A phenylalanine juts from a helix of the cysteine-rich CPCC domain-containing protein of Ferrimonas balearica, in a hydrophobic strip with arginines at either end. That strip is the target site for a 79-residue minibinder. Every structure here is a model, and every effect on binding is a computed estimate that has not been tested at the bench.

The target sequence: MSIDWFIRYCSQASREKPWARYRDRYLCPCCHMPTLTERARYEICLICFWEDDGQDSDDANEVRGGPNHDYSLSEARANFRRHQTMYRPSDHHHFKRERAARIQKMAVYFAFAEAMRRDDERLWAVALAATEAYYRQR

The starting binder: MLTRKDLALIVSGGDSGMTKEEAKEELKKIVKEKNLNEDEARAYLYNAVAEALNEAGIDDFDVMMKGVEFISEVMEELK

In silico complex, binder last:
Amino acid sequence: MSIDWFIRYCSQASREKPWARYRDRYLCPCCHMPTLTERARYEICLICFWEDDGQDSDDANEVRGGPNHDYSLSEARANFRRHQTMYRPSDHHHFKRERAARIQKMAVYFAFAEAMRRDDERLWAVALAATEAYYRQR
Amino acid sequence: MLTRKDLALIVSGGDSGMTKEEAKEELKKIVKEKNLNEDEARAYLYNAVAEALNEAGIDDFDVMMKGVEFISEVMEELK
């Protein structure tokens, strides 16, 4: 299964209003991983660190200057697709930190993707636990 | 036999000299030799693919998703 499967899954879920979700979590608007317990409540995604101010596809190009500083959602998404972080490479401090944790982050990505692909409750619980462990070790 | 370099090339679609099927057989052999249960095998494979891609400097999201598919294929064949 390729990235196209994952993108199509997220796109189909996103077409259902109000907000796209998988099981008891909402999809992060930046990385599309099901990491958020609510939407538009300034919850920080534990994987990509986008702070959810309610931006989504219809205003993705806006730079709000709030908790995500000079990033638009469009830029954050592009960075995530290329580097698995919302941060641009020129944001040296944040980018370097994200690179240092890369192996753990990749394993978390694999756990979520497989849990969603199989729609398996036990793999889902494992993926959530792995995300918590990753975040606490940062 | 199966190196991290081979694994990274197979997952990314490069030419490793080893076929994808040969790599899957090697990984299944390792899982069986280590007597890993399902959860342990999955954790091993997640980590093995992550380490291979990291060592190769590959951070393309498309390749990471190909890694997920490869891991899923190995796990399905172990059933």

The phenylalanine is the target's Phe110, and the binder faces it with helices 3 and 4. The loop joining them lies by the target's Arg99 and Arg102, while their far ends reach its Arg118 and Arg122. Each trial edits the parent, meaning the best binder so far.

How do Tyr46Asn and Ala50Leu together compare with the parent? Predicted binding is impaired, so both are dropped. On helix 3, Tyr46 lies against the target's Phe110, Ala111 and Glu114 and hydrogen-bonds to that glutamate, whereas asparagine makes no lasting contact. Leu50 reaches beyond target Met106 to Ile103, Ala107 and Phe110. Its gains may not repay the loss of the ring, though neither edit is tested alone.

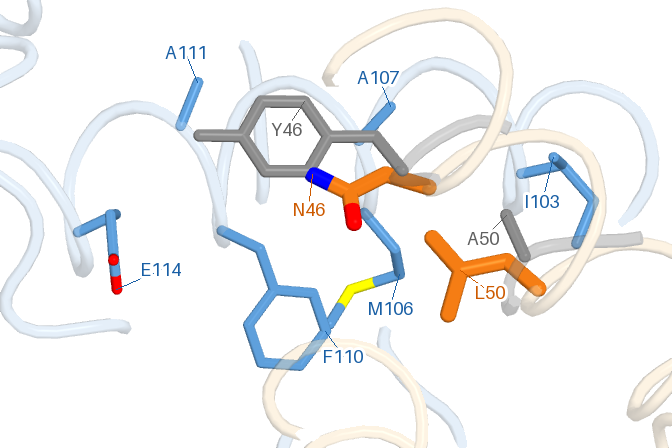
Ala50Leu and Tyr46Asn, with old side chains in gray, new ones in orange, and target residues including Met106, Phe110 and Glu114 in blue. The close-ups each come from a single predicted structure, whose polar contacts are dashed; some don't hold up in repeat predictions, and the text doesn't count them.

Does the Asp59Val variant bind better or less well than the parent? Far less well, by prediction, and the aspartate stays. This loop residue forms a salt bridge with target Arg99 and a backbone hydrogen bond to target Gln84. With valine, the binder cannot be placed reliably, which suggests that this version of the loop depends on the charge.

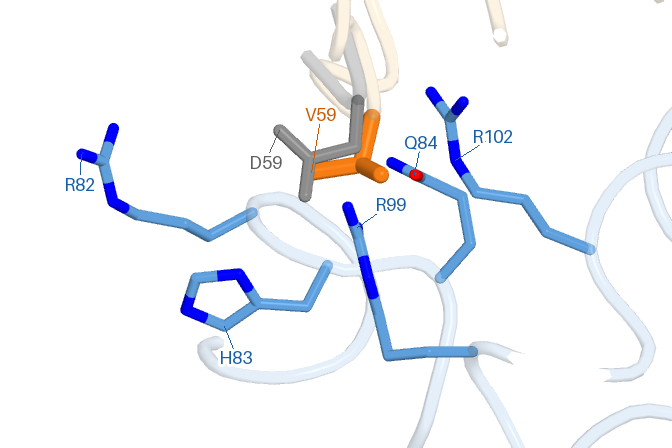
Asp59Val laid onto the parent's pose, near target Gln84, Arg99 and Arg102.

Is complex formation favored or disfavored by Gly57Asp with Phe61Ile? Strongly favored in the model, and this becomes the parent. Where glycine had no steady partner, Asp57 forms salt bridges with the target's Arg99 and Arg102. At the start of helix 4, Ile61 gives up target Ile3 and Phe6 for Tyr109, while keeping Phe80 and the backbone hydrogen bond with Arg81. An acid suits the arginines and the smaller side chain may fit more neatly, but their contributions cannot be separated.

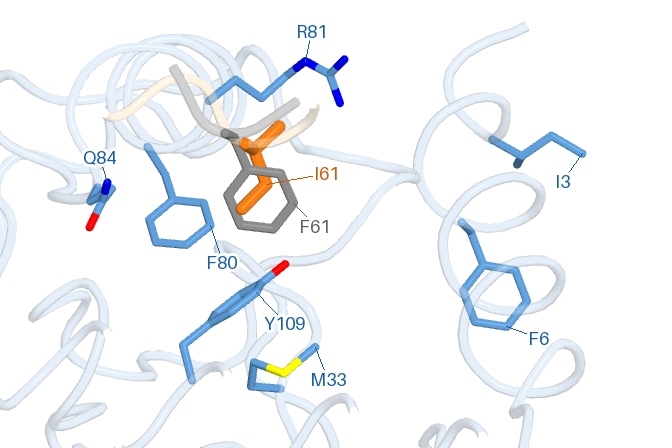
Phe61Ile among target Ile3, Phe6, Phe80, Arg81 and Tyr109.

What is the call on Arg42Pro with Asp59Glu: keep, cut or indifferent? Cut, since computed binding worsens sharply and no trustworthy pose emerges. The parent's Arg42 pairs with target Glu114 and rests on Leu123, while its Asp59 bridges to target Arg99 and Arg102. Proline could distort helix 3, and glutamate, though still acidic, could be too long for the loop's geometry.

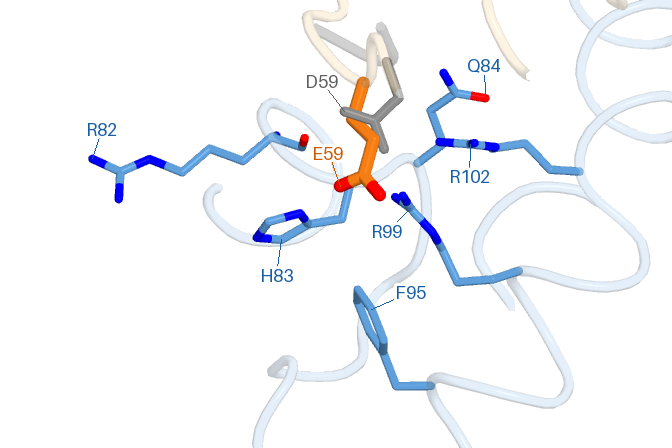
Asp59Glu overlaid on the parent's pose, beside target His83, Gln84, Arg99 and Arg102.

Are Arg42His, Glu51Trp and Asn54Tyr positive, negative or null for affinity? Strongly negative, the model predicts, and the parent stands. The binder's Glu51 and Asn54 both touch target Ile103, and Asn54 also hydrogen-bonds to target Arg102. Large rings might crowd this patch, and histidine is unlikely to preserve the salt bridge to target Glu114, but the variant's placement is too uncertain to tell.

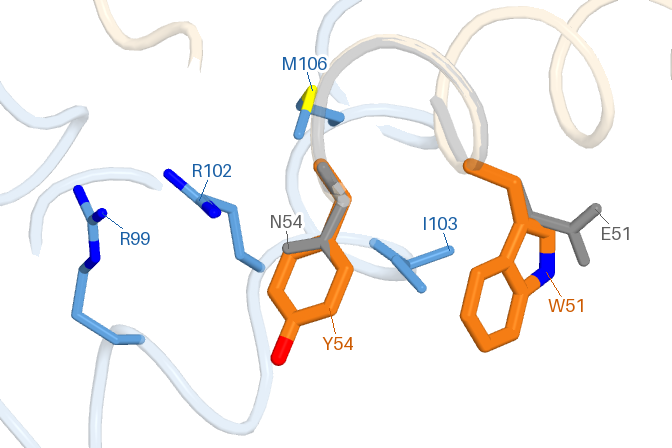
Asn54Tyr and Glu51Trp laid onto the parent's pose, facing target Arg102, Ile103 and Met106.

How does the binder fare with Asp59Ile and Ile61Phe? It is predicted to be far worse at binding, so neither is kept. Ile59 lies against the target's Gln84, Arg102 and Met106 but cannot replace aspartate's salt bridges. Phe61 turns from target Tyr109 toward Ile3, Phe6 and Ile7. Meanwhile, binder Leu53 loses target Met106 and binder Met64 loses target Phe110, so contact near the target's N-terminus may come at the expense of the central strip.

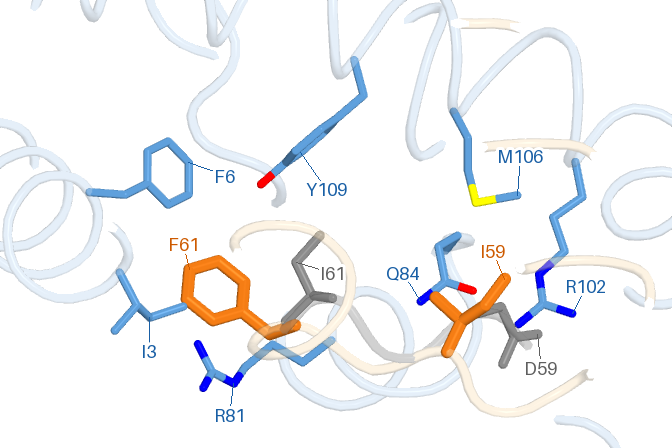
Asp59Ile and Ile61Phe with target Ile3, Phe6, Gln84, Arg102 and Tyr109.

What should we expect from Glu38Ala, Asp57Tyr and Asp62Trp? Modeled binding is greatly impaired, and the edits are discarded. Ala38 forfeits a salt bridge with target Arg122, and Tyr57 only grazes target Arg99, where aspartate paired with both Arg99 and Arg102. Trp62 finds new packing on target Ile3 and Ile7, apparently too little to offset the lost charge pairs.

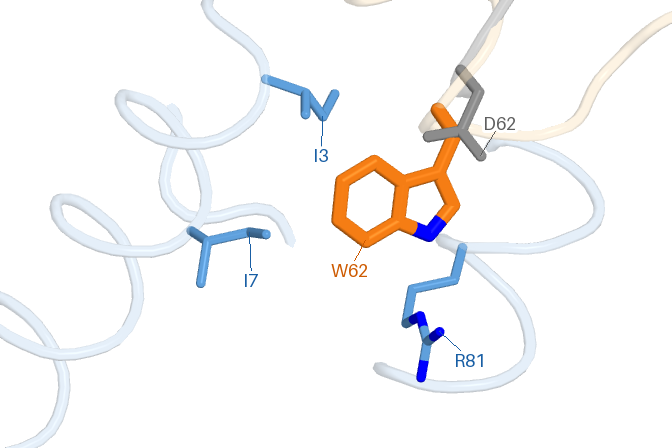
Asp62Trp near target Ile3, Ile7 and Arg81.

Does Arg42His alone make the binder hold more or less tightly? Much less tightly, according to the prediction, so arginine remains. The variant has no dependable pose to inspect. Histidine is shorter and usually neutral, so this parent plausibly relies on arginine's salt bridge with target Glu114 and its reach to Leu123.

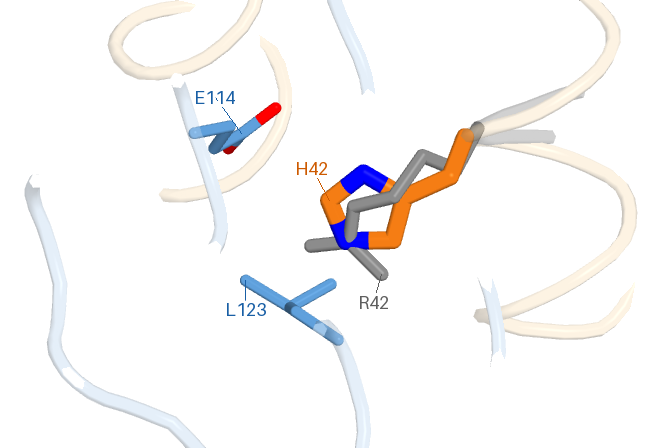
Arg42His beside target Glu114 and Leu123.

Do Ile10Val and Ala43Met favor or disfavor the complex? They are predicted to favor it, and both pass into the parent. Position 10, on helix 1, has no stable contact with the target before or after. On helix 3, Met43 reaches target Val126, which alanine did not. That added hydrophobic contact is the likelier explanation, although an effect of Val10 within the binder cannot be excluded.

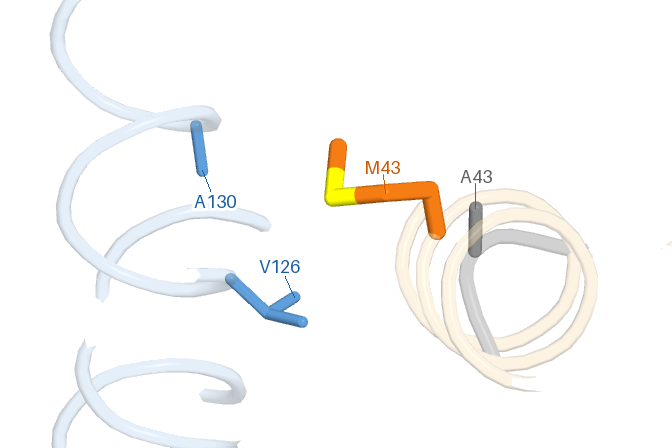
Ala43Met next to target Val126 and Ala130.

Should Met43Phe, Val68Tyr and Glu69Tyr be kept or cut? Cut, because expected binding falls steeply, with no convincing arrangement of the complex. In the parent, Met43 touches target Val126, Val68 nestles against target Phe110, Ala113 and Glu114, and Glu69 pairs with target Arg117. The rigid rings may be too bulky for these spaces, and Tyr69 also removes a complementary charge.

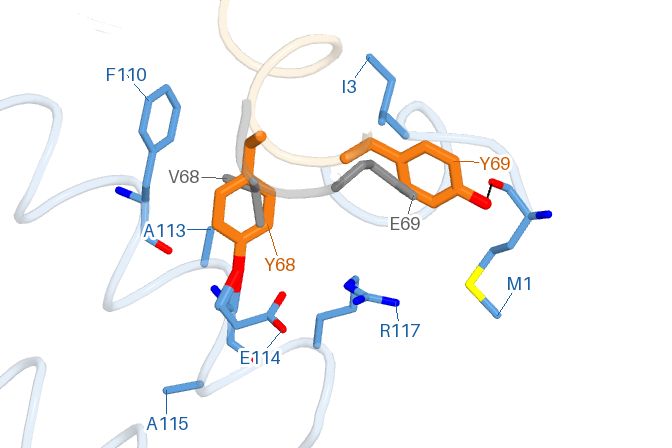
Val68Tyr and Glu69Tyr with target Phe110, Ala113, Glu114 and Arg117.

How does Ile58Glu rate for affinity? Positive, the model predicts, and it is carried forward. Isoleucine at this loop position only brushes the target's Gln84, Arg102 and Met106. Glutamate merely skims Met106, and binder Ile61 loses target Phe80, so the contacts do not explain the gain. Perhaps an acid near the target's arginines serves better than an underused hydrophobic side chain.

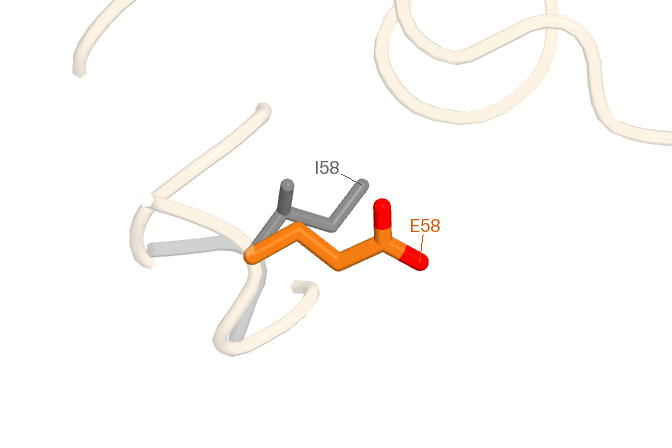
Ile58Glu, with no target residue close enough to be drawn.

Is a variant with Asp57Gln and Met64Ile better or worse at binding? Worse, by prediction, which leaves the parent unchanged. Neutral Gln57 surrenders the salt bridges to target Arg99 and Arg102 and hardly reaches the latter. On helix 4, Ile64 retains methionine's target neighbors, Gln84, Met106, Tyr109 and Phe110. The missing charge is the more obvious suspect, though the branched side chain could also matter.

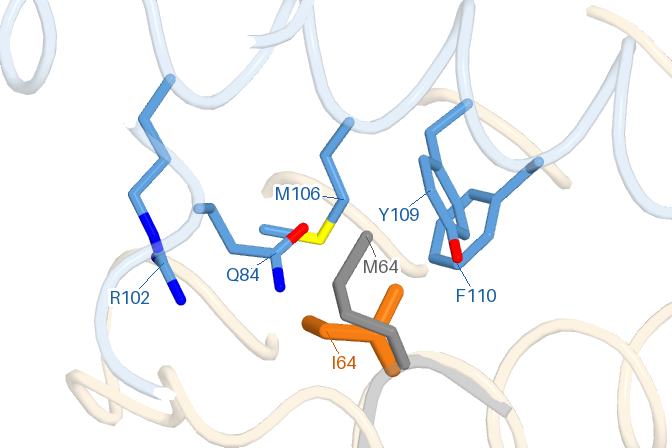
Met64Ile among target Gln84, Met106, Tyr109 and Phe110.

Where do Glu26Asn, Arg42His and Asp59Val leave the binder relative to the parent? Predicted binding improves, and all three are adopted. Position 26, on helix 2, makes no steady target contact either way. His42 exchanges the salt bridge with target Glu114 for a hydrogen bond and still touches Leu123. Val59 loses its salt bridges, but its backbone keeps the hydrogen bond to target Gln84 and adds one with Arg82. The backbones of binder Ala56 and Asp57 now bond to target Arg102 and Arg99, respectively, although Asp57 loses its salt bridge with Arg102.

Arg42His and Asp59Val each did badly alone in earlier parents. Possibly Asp57 and Glu58 now supply enough charge in the loop, while Met43 supports the other end of helix 3. Asn26 may also contribute, and this trial cannot separate these ideas.

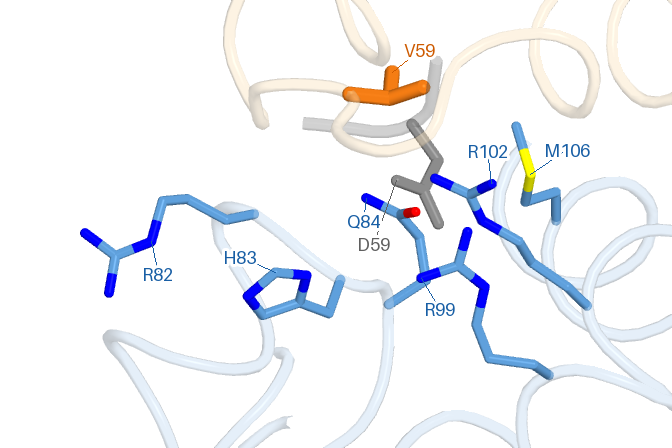
Asp59Val beside target Arg82, Gln84, Arg99 and Arg102.

With Leu53Trp and Ile71Met, does the design bind more or less well? Less well in the model, so the parent holds. Leu53 rests on target Met106 and Ile71 on target Phe110. Trp53 trades that packing for a backbone hydrogen bond to target Arg102, and Met71 finds no lasting partner. Binder Tyr46 also loses its hydrogen bond to target Glu114, suggesting a looser fit across the center.

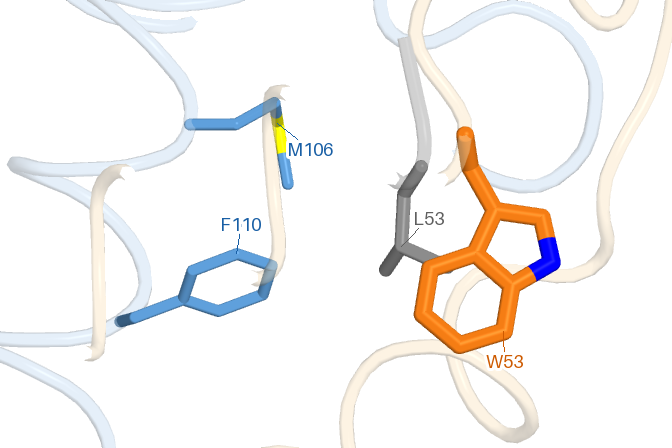
Leu53Trp near target Met106 and Phe110.

Is complex formation helped or hindered by Met65Ile and Ile71Lys? Neither, as predicted binding is about the same, and the parent is retained. Either side chain at position 65 only grazes target Tyr109. Lys71 leaves target Phe110 to form a salt bridge with Glu114, so a charge pair may roughly compensate for lost hydrophobic contact.

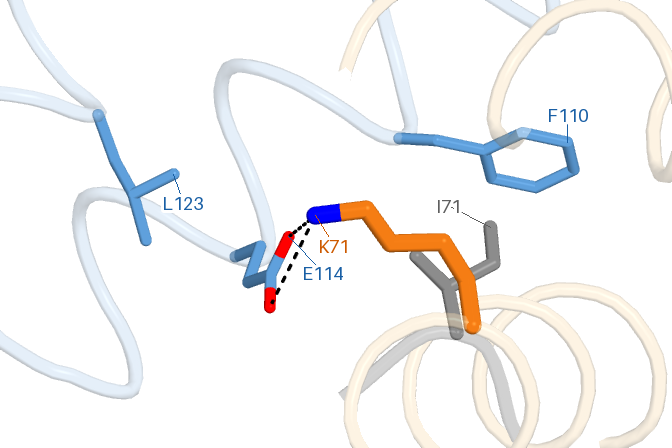
Ile71Lys with target Phe110, Glu114 and Leu123.

Are Ala50Met and Leu53Val edits to keep or to cut? Cut, since computed binding is far weaker. Little Ala50 sits among the target's Ile103, Met106, Ala107 and Phe110, but methionine touches only Ile103, and the shorter Val53 loses target Met106. The binder shifts, and its Glu38 and Asp39 lose their salt bridges with target Arg122. Extra length at 50 and less reach at 53 probably combine to unseat helix 3.

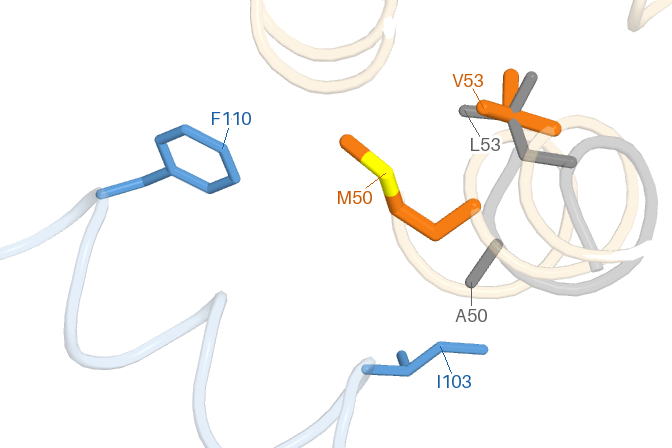
Ala50Met and Leu53Val near target Ile103 and Phe110, with the old binder laid onto the new pose.

The best design overall carries Ile10Val, Glu26Asn, Arg42His, Ala43Met, Gly57Asp, Ile58Glu, Asp59Val and Phe61Ile. It has a confidently modeled interface and is predicted to bind far better than the starting binder.

Its sequence: MLTRKDLALVVSGGDSGMTKEEAKENLKKIVKEKNLNEDEAHMYLYNAVAEALNEADEVDIDVMMKGVEFISEVMEELK

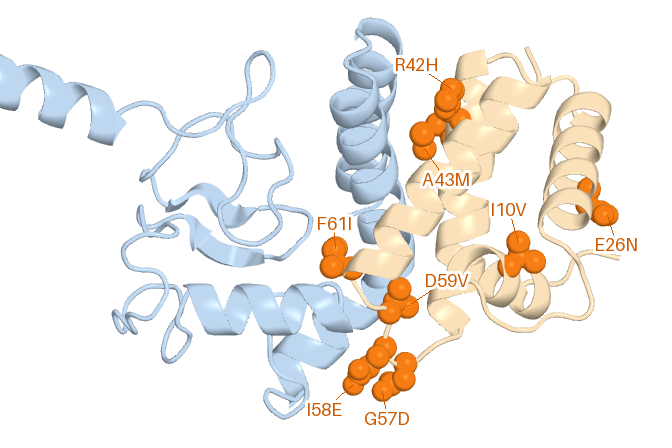
The final complex, with the target in pale blue, the binder in pale orange, and side chains that differ from the start as orange spheres.

For this target, the predictions favor a closely fitted hydrophobic center. The binder's Tyr46, Val49, Ala50, Leu53, Met64 and Val68 cover the strip around target Met106 and Phe110, with binder Ile61 and Met43 extending the packing to target Tyr109 and Val126. Binder position 71 appears to accept either isoleucine or lysine.

Around that center, they favor acids facing the target's arginines: binder Glu38 and Asp39 at Arg122, Asp57 at Arg99, Asp60 and Asp62 at Arg81, Glu69 at Arg117, and Glu76 at Arg118. Glutamate at binder position 58 helps even without a salt bridge. Positions 42 and 59 depend on context, with arginine and aspartate preferred in earlier parents, and histidine and valine accommodated later through side-chain and backbone hydrogen bonds, respectively.

The predictions argue against sets of edits that shrink the binder's Tyr46, enlarge Ala50, neutralize Asp57 or add bulky aromatic rings to the interface. What they favor is compact packing around the existing tyrosine, with negative charge at both ends.